The target is a bacterial EfeO-type cupredoxin-like domain-containing protein.

Target sequence: MAGNVIDIAADMGGFDRKTVRVRAGEPVTVRLTSLDNSHHTDGGGRHQWAVEELGVNIVAPPLGSSYRTFTPDKPGTYTFYCDICCGGRANPAMSGKLIVAG

Starting antibody Fv, numbered sequentially along each chain: VH: QVQLQQSGPRLVRPSQTLSLTCAISGDSVSAEGVFWSWIRQSPSRGLEWLGRTFYYKSFYNDYAVSVKSRITVNPDTSRNQFTLQLNSVTPEDTALYYCARHGYDEDEDNTNAFAYWGQGTLVTVSS VL: QSALTQPASVSGSPGQSITISCTGTSSDLGFVTSVNWYQQHPDKAPKVLLYEDDKRASGVSSRFSGSKSGNTASLTISGLQAEDQADYHCSSFAGGGGYVFGGGTKLTVL

Co-folded model of the target and the binder:
């Protein structure tokens, strides 16, 4: 994994944090961990961390992790979300803010 | 304003079932994005999360590994409450038991910390 | 044994700053996730101070601040006051939708 690693976890209750802070122009690795096993019926234990504007999409398997390294270019506030289960991005628990500082 | 009121026996004999009730006001046990937990506290183990119930299209339960074989947490939508049943208790289960809530809150960004707690019930397991 | 390690006690004088640490031990995840902090006065339920490492709960004084680096989170209380004498607990997510708590730290204000 390259750059600073930011760990974020999710279960059917949502993300373990609703804010992630990074700096523009610096590579960052987001590592998403699912805290649900495959027997949770909605979404099958998978969770997602996606930022539409940046083309980032991470899907973690049940009780597992997945990661993506990216470099955000523009400062700003972006929405990250999980659409796999639990009401999707419309559910405030399944979304949060990615703050890219200049 | 959300309030949690606990009730139940304070003395339980070994091998019996510990049963406690948490009545909810100001919210619903079936509110989506909201989680209803039982947490206990003892001098030897400190705070210990036991399990939860929550609603999304149906009710789900999650239980701590340490008690999973003995615990049941039941929601009751008609009385707007949830219960703890802990089977086959021993003196090691003597503790101050709390019910607690976390999750979606219209007025707060905090969804992960337990912001609402019941008053606590000291349960002694003794012959 | 708690999966989160806190000092058993700390002390300070009024007006001083103190810091309470919370360090993750071995777990299935191998790391500490989002950390919450609770204050508990005698015979009272815990009260949320901080969530998501450093965010203050509603109504909590700016004298309480938090940070996290790697597997260690810290609660700092500045301008120590007599009413700050209490137990302090950290917590983080556990697998399977639950939580783990630190063993607690008793703060004595001298």
């Amino acid at each position: 994994m390259a750059g600073n690693v930011i760990d974020i976890a999710a279960d059917m209750g949502g993300f373990d944090r609703k804010t992630v802070r990074v700096r523009a122009g610096e590579p960052v690795t987001v590592r998403l961990t699912s805290l649900d096993n495959s027997h949770h019926t909605d979404g099958g234990g998978r969770h997602q961390w996606a930022v539409e504007e940046l083309g980032v999409n991470i899907v973690a398997p049940p009780l597992g992790s997945s990661y993506r390294t990216f470099t955000p270019d523009k400062p700003g506030t972006y929405t990250f979300y999980c659409d796999i289960c639990c009401g999707g991005r419309a559910n405030p628990a399944m979304s949060g803010k990615l703050i890219v500082a200049g | 304003q959300v309030q949690l009121q606990q009730s139940g026996p304070r003395l339980v004999r070994p091998s019996q079932t510990l049963s406690l009730t948490c009545a909810i006001s100001g919210d619903s046990v079936s509110a989506e994005g909201v989680f209803w937990s039982w947490i206990r506290q003892s001098p030897s183990r400190g705070l210990e999360w036991l399990g939860r119930t929550f609603y999304y299209k149906s009710f789900y339960n999650d239980y701590a590994v340490s008690v999973k074989s003995r615990i049941t947490v039941n929601p009751d939508t008609s009385r707007n409450q949830f219960t703890l049943q802990l089977n086959s208790v021993t003196p090691e289960d003597t503790a101050l038991y709390y019910c607690a809530r976390h999750g979606y809150d219209e007025d707060e960004d905090n969804t992960n910390a337990f912001a609402y707690w019941g008053q606590g019930t000291l349960v002694t397991v003794s012959s | 044994q708690s999966a989160l390690t806190q000092p058993a006690s700390v002390s300070g004088s009024p007006g001083q700053s103190i810091t309470i640490s919370c360090t993750g031990t071995s777990s299935d995840l191998g790391f500490v996730t989002s950390v919450n902090w609770y204050q508990q006065h005698p015979d009272k339920a815990p009260k949320v101070l901080l969530y998501e490492d450093d965010k203050r709960a509603s109504g909590v004084s700016s004298r309480f601040s938090g940070s996290k680096s790697g597997n260690t989170a810290s609660l700092t209380i500045s301008g120590l006051q007599a009413e700050d004498q209490a137990d302090y607990h950290c917590s983080s997510f556990a697998g399977g939708g639950g939580y783990v708590f630190g063993g607690g730290t008793k703060l004595t204000v001298l």

Nothing here is measured: the structures and the effects on binding are all computed predictions.

## Candidate 1

Light-chain F31Y and D53Q together are predicted to weaken binding greatly relative to the parent, here the starting design. In the parent, Phe31 of CDR-L1 only grazes target Thr33, while Asp53 of CDR-L2 forms a salt bridge with target Arg17. Glutamine cannot supply that negative charge, which is a plausible cause, but the candidate has no reliable pose and the two effects cannot be separated. Neither change is kept.

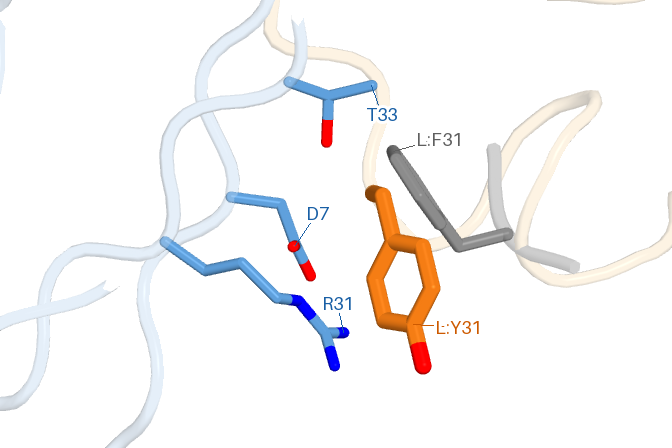
Light-chain F31Y is overlaid on the parent's pose near target Asp7, Arg31 and Thr33, with the old side chain gray, the new one orange and target residues blue. Each close-up shows one of several predicted models, with close polar atoms joined by dashes; only those that persist from model to model count as bonds in the text.

## Candidate 2

Light-chain G95L, in CDR-L3, gives a large predicted loss and is dropped. Gly95 makes only glancing contact with target Leu35, and with leucine the antibody cannot be placed with confidence. Added bulk or reduced backbone freedom may be unwelcome in this parent, but the contacts do not settle it.

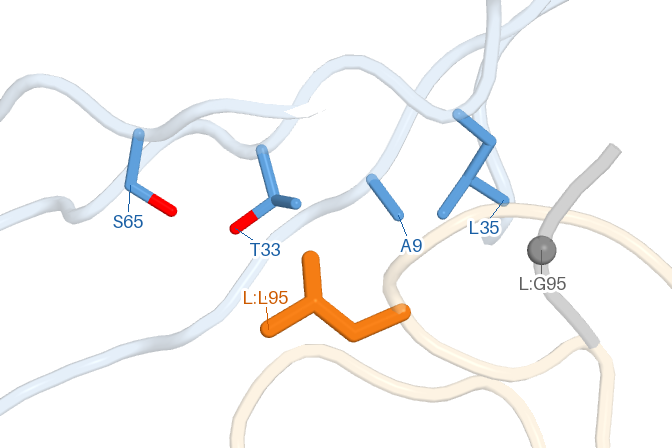
Light-chain G95L is overlaid on the parent's pose near target Ala9, Thr33, Leu35 and Ser65.

## Candidate 3

In CDR-L1, light-chain S34P is predicted to diminish binding sharply. Ser34 lies against target Asp16 and Arg17, with hydrogen bonds to Asp16 that involve the backbone on both sides. Proline has neither a backbone NH nor a hydroxyl, so it probably cannot sustain that arrangement. No dependable pose emerges, and serine stays.

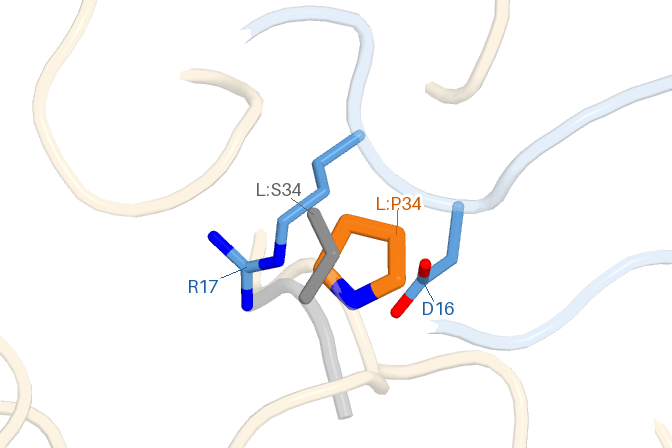
Light-chain S34P is overlaid on the parent's pose beside target Asp16 and Arg17.

## Candidate 4

A large predicted loss follows from light-chain D53N alone. Asparagine is nearly the same size as aspartate but lacks the charge for the salt bridge to target Arg17. The new pose is uncertain, yet so conservative a change suggests that the charge itself matters. The parent keeps Asp53.

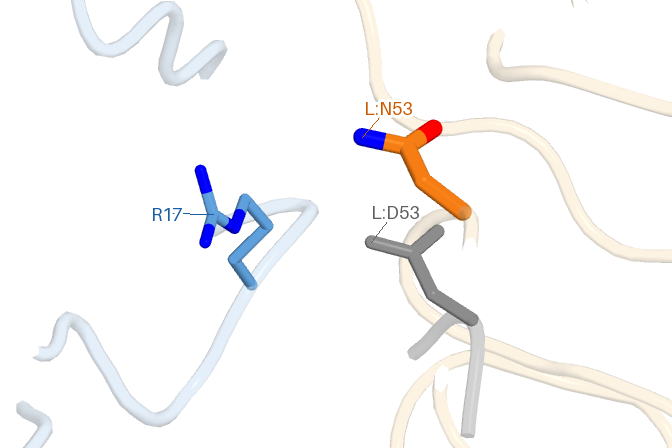
Light-chain D53N is shown with target Arg17.

## Candidate 5

Combining light-chain E52Y and G96Y is predicted to weaken binding severely. Glu52 in CDR-L2 rests against target Arg17 and Lys18 and hydrogen-bonds to the Lys18 backbone. Gly96 in CDR-L3 bonds backbone to backbone with target Leu35. One tyrosine removes an acid beside basic residues, and the other may crowd a close approach. Either could explain the lack of a reliable pose, and both are discarded.

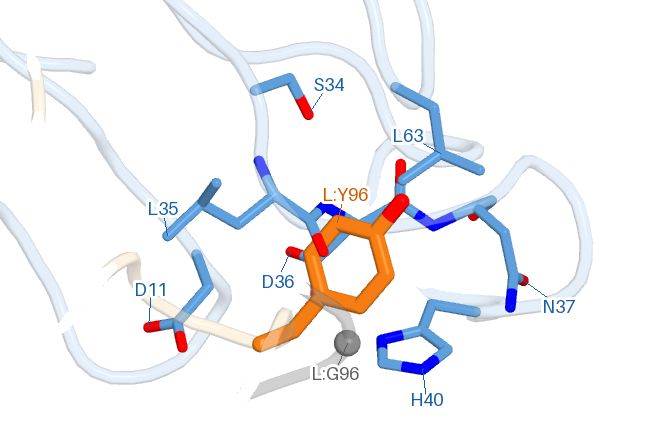
Light-chain G96Y is overlaid on the parent's pose near target Asp11, Leu35, Asp36 and His40.

## Candidate 6

Light-chain F93G, in CDR-L3, leaves predicted binding about the same. Phe93 lies against target Asp16 and Leu35, whereas glycine only brushes Leu35. Light-chain Thr33 picks up contact with that leucine, which may compensate. The aromatic ring seems to contribute little, but removing it offers no advantage, so the parent stands.

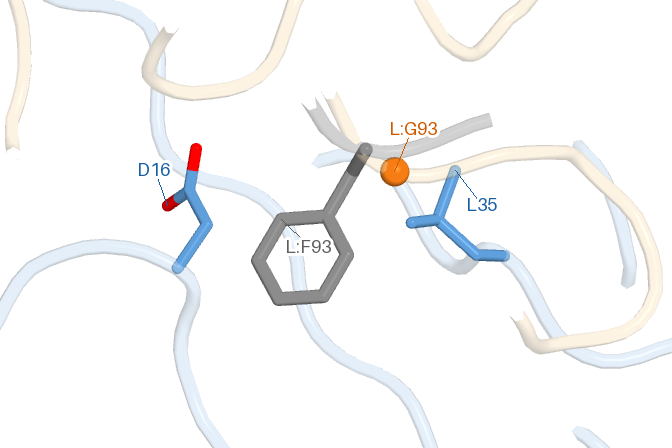
Light-chain F93G is shown with target Asp16 and Leu35.

## Candidate 7

Heavy-chain Y60R with light-chain S34R produces a large predicted loss, and neither is retained. Tyr60 in CDR-H2 contacts target Met12 and hydrogen-bonds to target Thr41, while Ser34 holds target Asp16. Long, charged arginines may fit neither site, but without a trustworthy pose the blame cannot be divided.

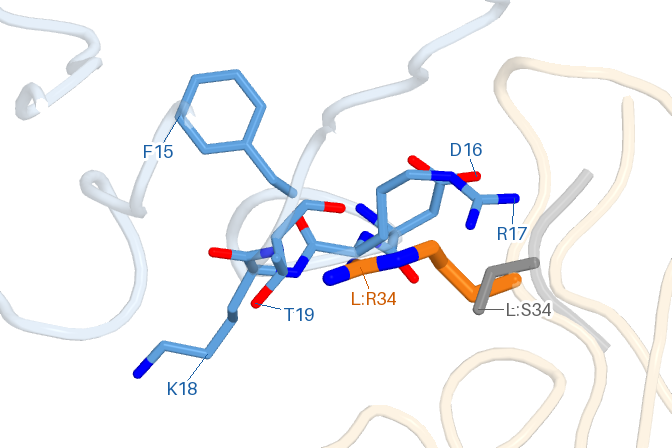
Light-chain S34R is overlaid on the parent's pose along target Phe15 through Thr19.

## Candidate 8

Heavy-chain E32I with light-chain F93R is predicted to boost binding greatly. Arg93 keeps the contact with target Leu35 and adds a salt bridge to target Asp11. Arginine plausibly suits this spot because it offers a hydrocarbon stem for packing and a positive tip for the acid. In CDR-H1, Glu32 has no steady contact, while Ile32 just reaches target Asn91. The salt bridge is the more obvious explanation, though this candidate does not isolate it. The pair defines the new parent.

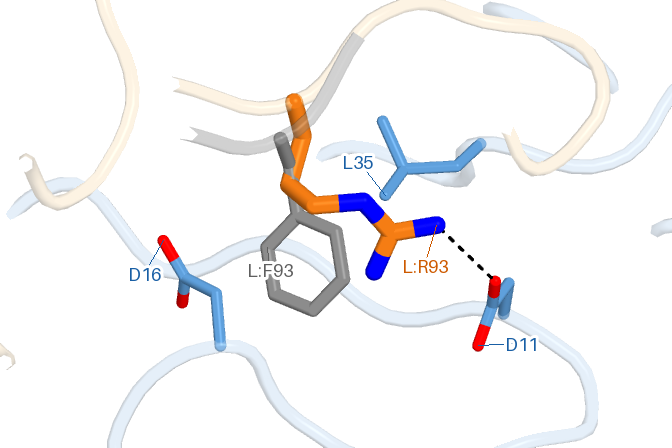
Light-chain F93R is shown with target Asp11, Asp16 and Leu35.

## Candidate 9

On its own, light-chain S34R is predicted to diminish binding drastically. In this parent, Ser34 hydrogen-bonds to both the backbone and side chain of target Asp16 and sits against target Arg17. Arginine yields no settled pose, perhaps because it is too long and brings a positive charge near Arg17. It is not kept.

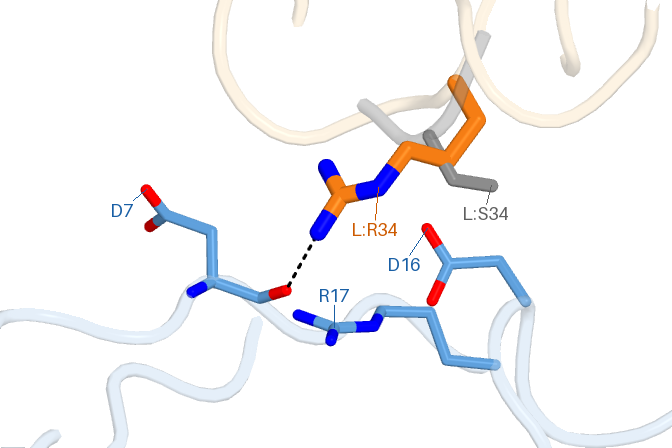
Light-chain S34R is shown with target Asp7, Asp16 and Arg17.

## Candidate 10

Heavy-chain R52E plus light-chain F31Y gives a predicted loss. Arg52 in CDR-H2 forms a salt bridge with target Asp11, and Phe31 leans on target Thr33; neither replacement holds a steady contact. Light-chain Lys55 also loses its hydrogen bond to target Thr19, although light-chain Arg93 gains one to the backbone of target Gly14. Reversing the charge beside Asp11 is a likely cause, but the tyrosine may contribute. The parent is unchanged.

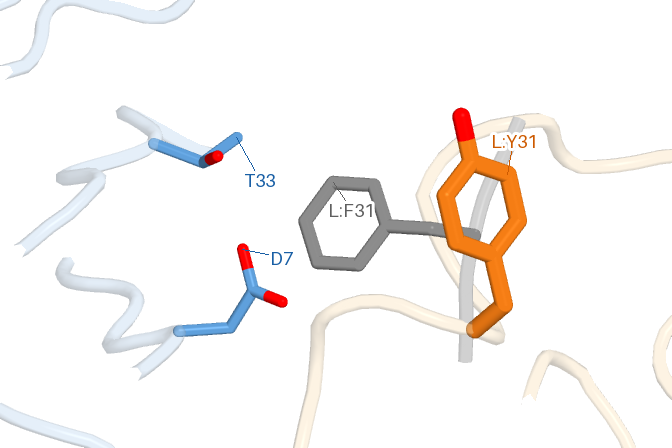
Light-chain F31Y is shown with target Asp7 and Thr33.

## Candidate 11

Light-chain F31W and S34N are predicted to weaken binding greatly, and both are dropped. Each enlarges a side chain already touching the target, Phe31 at target Thr33 and Ser34 at target Asp16 and Arg17. Crowding at either site is possible, but the pose is too uncertain to tell.

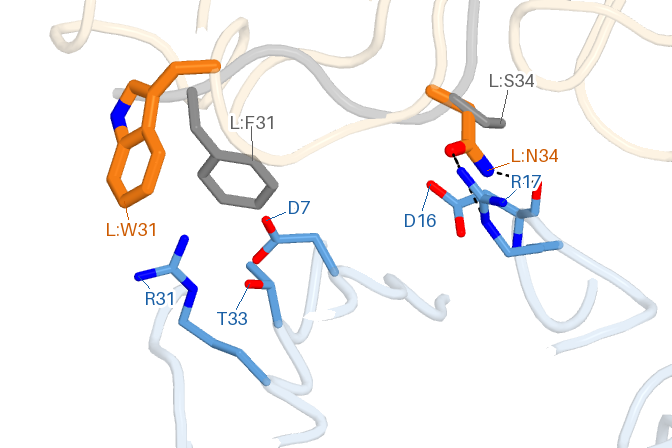
Light-chain S34N and F31W are shown with target Asp7, Asp16, Arg17, Arg31 and Thr33.

## Candidate 12

With light-chain S34D, the predicted loss is large. The change would put a carboxylate where serine hydrogen-bonds to target Asp16, inviting repulsion, and no reliable pose results. Since proline, arginine and aspartate each fare badly alone, the common requirement is probably serine's small size and hydrogen-bonding geometry. Ser34 remains.

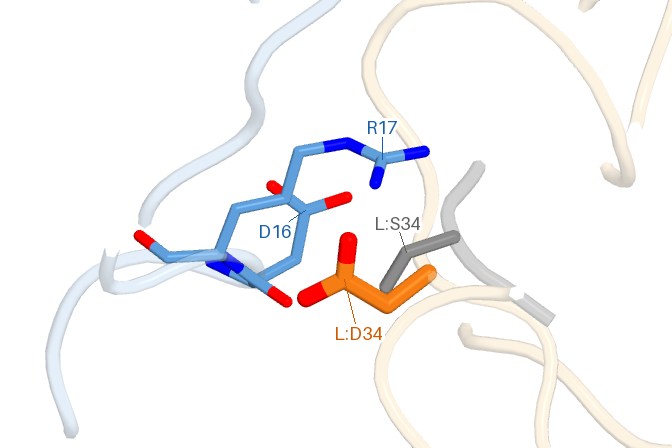
Light-chain S34D is overlaid on the parent's pose beside target Asp16 and Arg17.

## Candidate 13

Pairing heavy-chain T111E with light-chain D53Q is predicted to diminish binding sharply. Thr111 in CDR-H3 touches target Lys18, so glutamate might seem a good partner, but glutamine gives up the Asp53 salt bridge to target Arg17. The result fits the earlier losses of that charge, though the unresolved pose leaves the role of Glu111 open. Neither change carries forward.

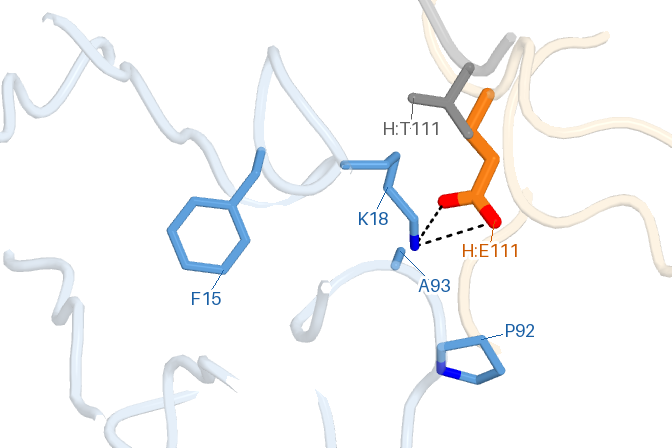
Heavy-chain T111E is shown with target Phe15, Lys18, Pro92 and Ala93.

## Candidate 14

Light-chain G95L, made in the current parent, is predicted to strengthen binding. Where glycine only skims target Leu35 and Leu63, leucine settles against Leu63 in a natural hydrophobic pairing. Heavy-chain Tyr60 regains its hydrogen bond to target Thr41, while heavy-chain Thr111 loses contact with target Lys18. This candidate becomes the parent.

The same change gives a large predicted loss in candidate 2. The two parents differ only by heavy-chain E32I and light-chain F93R, so one possibility is that Arg93 anchors CDR-L3 in a way that accommodates leucine.

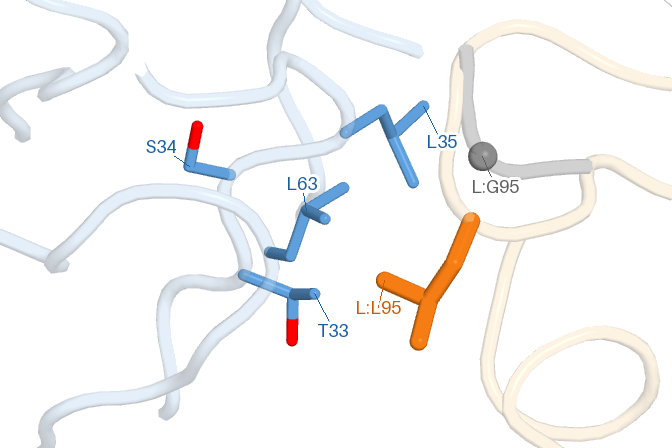
Light-chain G95L is shown with target Thr33, Ser34, Leu35 and Leu63.

## Candidate 15

A predicted loss accompanies light-chain R93I. Isoleucine contacts target Asp16 and Leu35, much as the original phenylalanine does, but the salt bridge to target Asp11 disappears. A new contact between light-chain Phe31 and target Asp7 does not make up for it. This single change supports the idea that charge matters more than bulk here, and Arg93 stays.

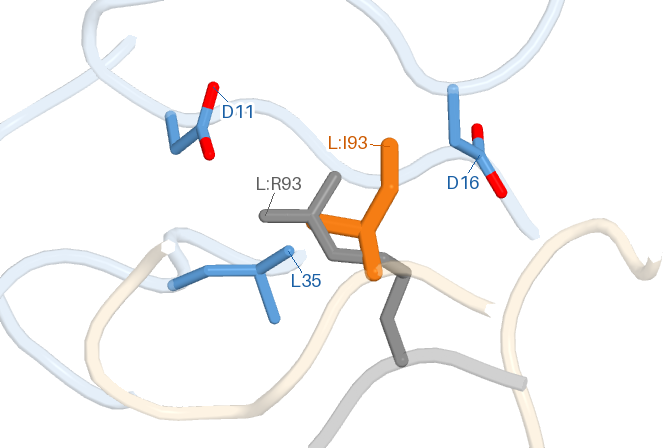
Light-chain R93I is shown with target Asp11, Asp16 and Leu35.

## Candidate 16

In this parent, light-chain D53N is predicted to weaken binding. The salt bridge to target Arg17 goes, and Asn53 finds no steady partner. Nearby, light-chain Ser34 loses its backbone hydrogen bond to target Asp16, while light-chain Thr33 gains contacts with target Asp7 and Asp16. Light-chain Lys68 is no longer close to the like-charged Arg17, but that relief apparently cannot replace the ion pair. Asp53 is retained.

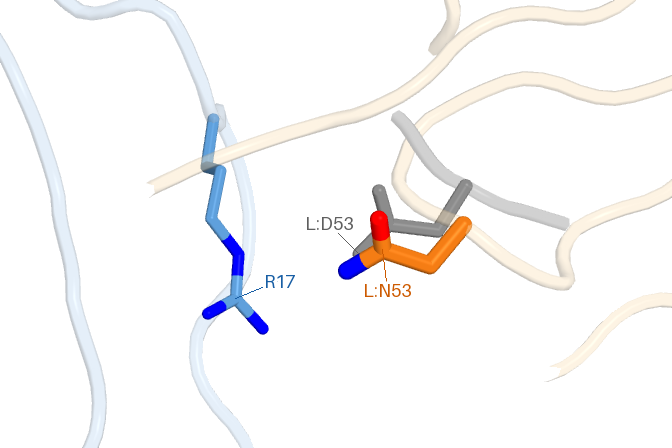
Light-chain D53N is shown beside target Arg17.

## Candidate 17

Heavy-chain F35I and T111V bring a large predicted gain, and both are kept. Ile35 in CDR-H1 sits against target Gly13 just as phenylalanine does, and Val111 gives up threonine's faint contact with target Phe15, so the local contacts do not explain the result.

Elsewhere, heavy-chain Ile32 closes onto target Asn91, the backbone of heavy-chain Tyr104 hydrogen-bonds to target Lys18, and light-chain Thr33 meets target Leu35. Light-chain Lys68 also leaves the vicinity of target Arg17. In exchange, heavy-chain Tyr60 loses its bond to target Thr41, and heavy-chain Asn112 its packing against target Asp16. The interface may be reseating more favorably, but neither change can take the credit alone.

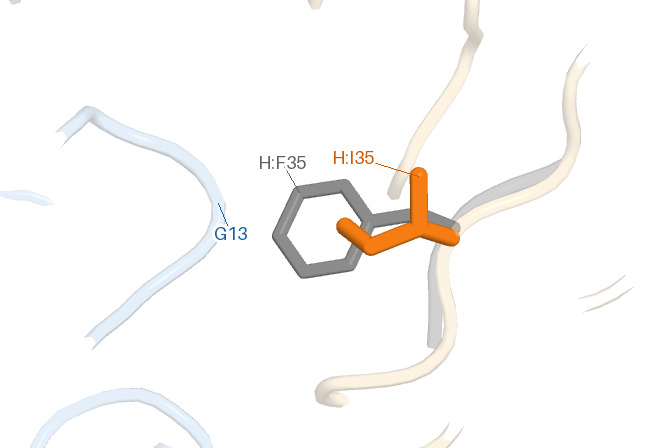
Heavy-chain F35I is shown at target Gly13, with the parent overlaid on the new pose.

## The final design and what the target favors

Candidate 17 is the best overall, with a large predicted gain over the start. It carries heavy-chain E32I, F35I and T111V and light-chain F93R and G95L.

Final sequence: VH: QVQLQQSGPRLVRPSQTLSLTCAISGDSVSAIGVIWSWIRQSPSRGLEWLGRTFYYKSFYNDYAVSVKSRITVNPDTSRNQFTLQLNSVTPEDTALYYCARHGYDEDEDNVNAFAYWGQGTLVTVSS VL: QSALTQPASVSGSPGQSITISCTGTSSDLGFVTSVNWYQQHPDKAPKVLLYEDDKRASGVSSRFSGSKSGNTASLTISGLQAEDQADYHCSSRALGGGYVFGGGTKLTVL

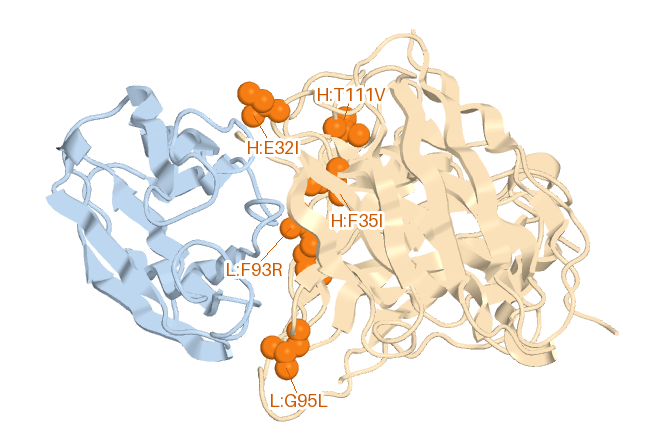
The whole final complex shows the target in pale blue, the binder in pale orange and the side chains that differ from the start as orange spheres.

The predictions favor matched charges around a closely fitted polar center. That means an acid at light-chain 53 for target Arg17, serine at light-chain 34 for target Asp16, and arginine at light-chain 93 for target Asp11. Heavy-chain Arg52, also paired with Asp11, looks worth preserving, as do light-chain Glu52 and Gly96, although these are only changed in combinations.

Hydrophobic contacts surround that center in the confidently modelled final interface. Heavy-chain Phe54, Tyr56 and Tyr60 gather around target Met12. Light-chain Leu95 covers target Leu63, but is favored only in the parent already carrying heavy-chain Ile32 and light-chain Arg93. Branched aliphatic residues at heavy-chain 32, 35 and 111 accompany the largest predicted gains, with their individual shares unknown.

The predictions argue against neutralizing light-chain Asp53, removing positive charge near target Asp11, or replacing light-chain Ser34 with a bulkier, charged or rigid residue. Larger aromatics at light-chain 31 appear only in candidates with predicted losses, though always alongside another suspect change.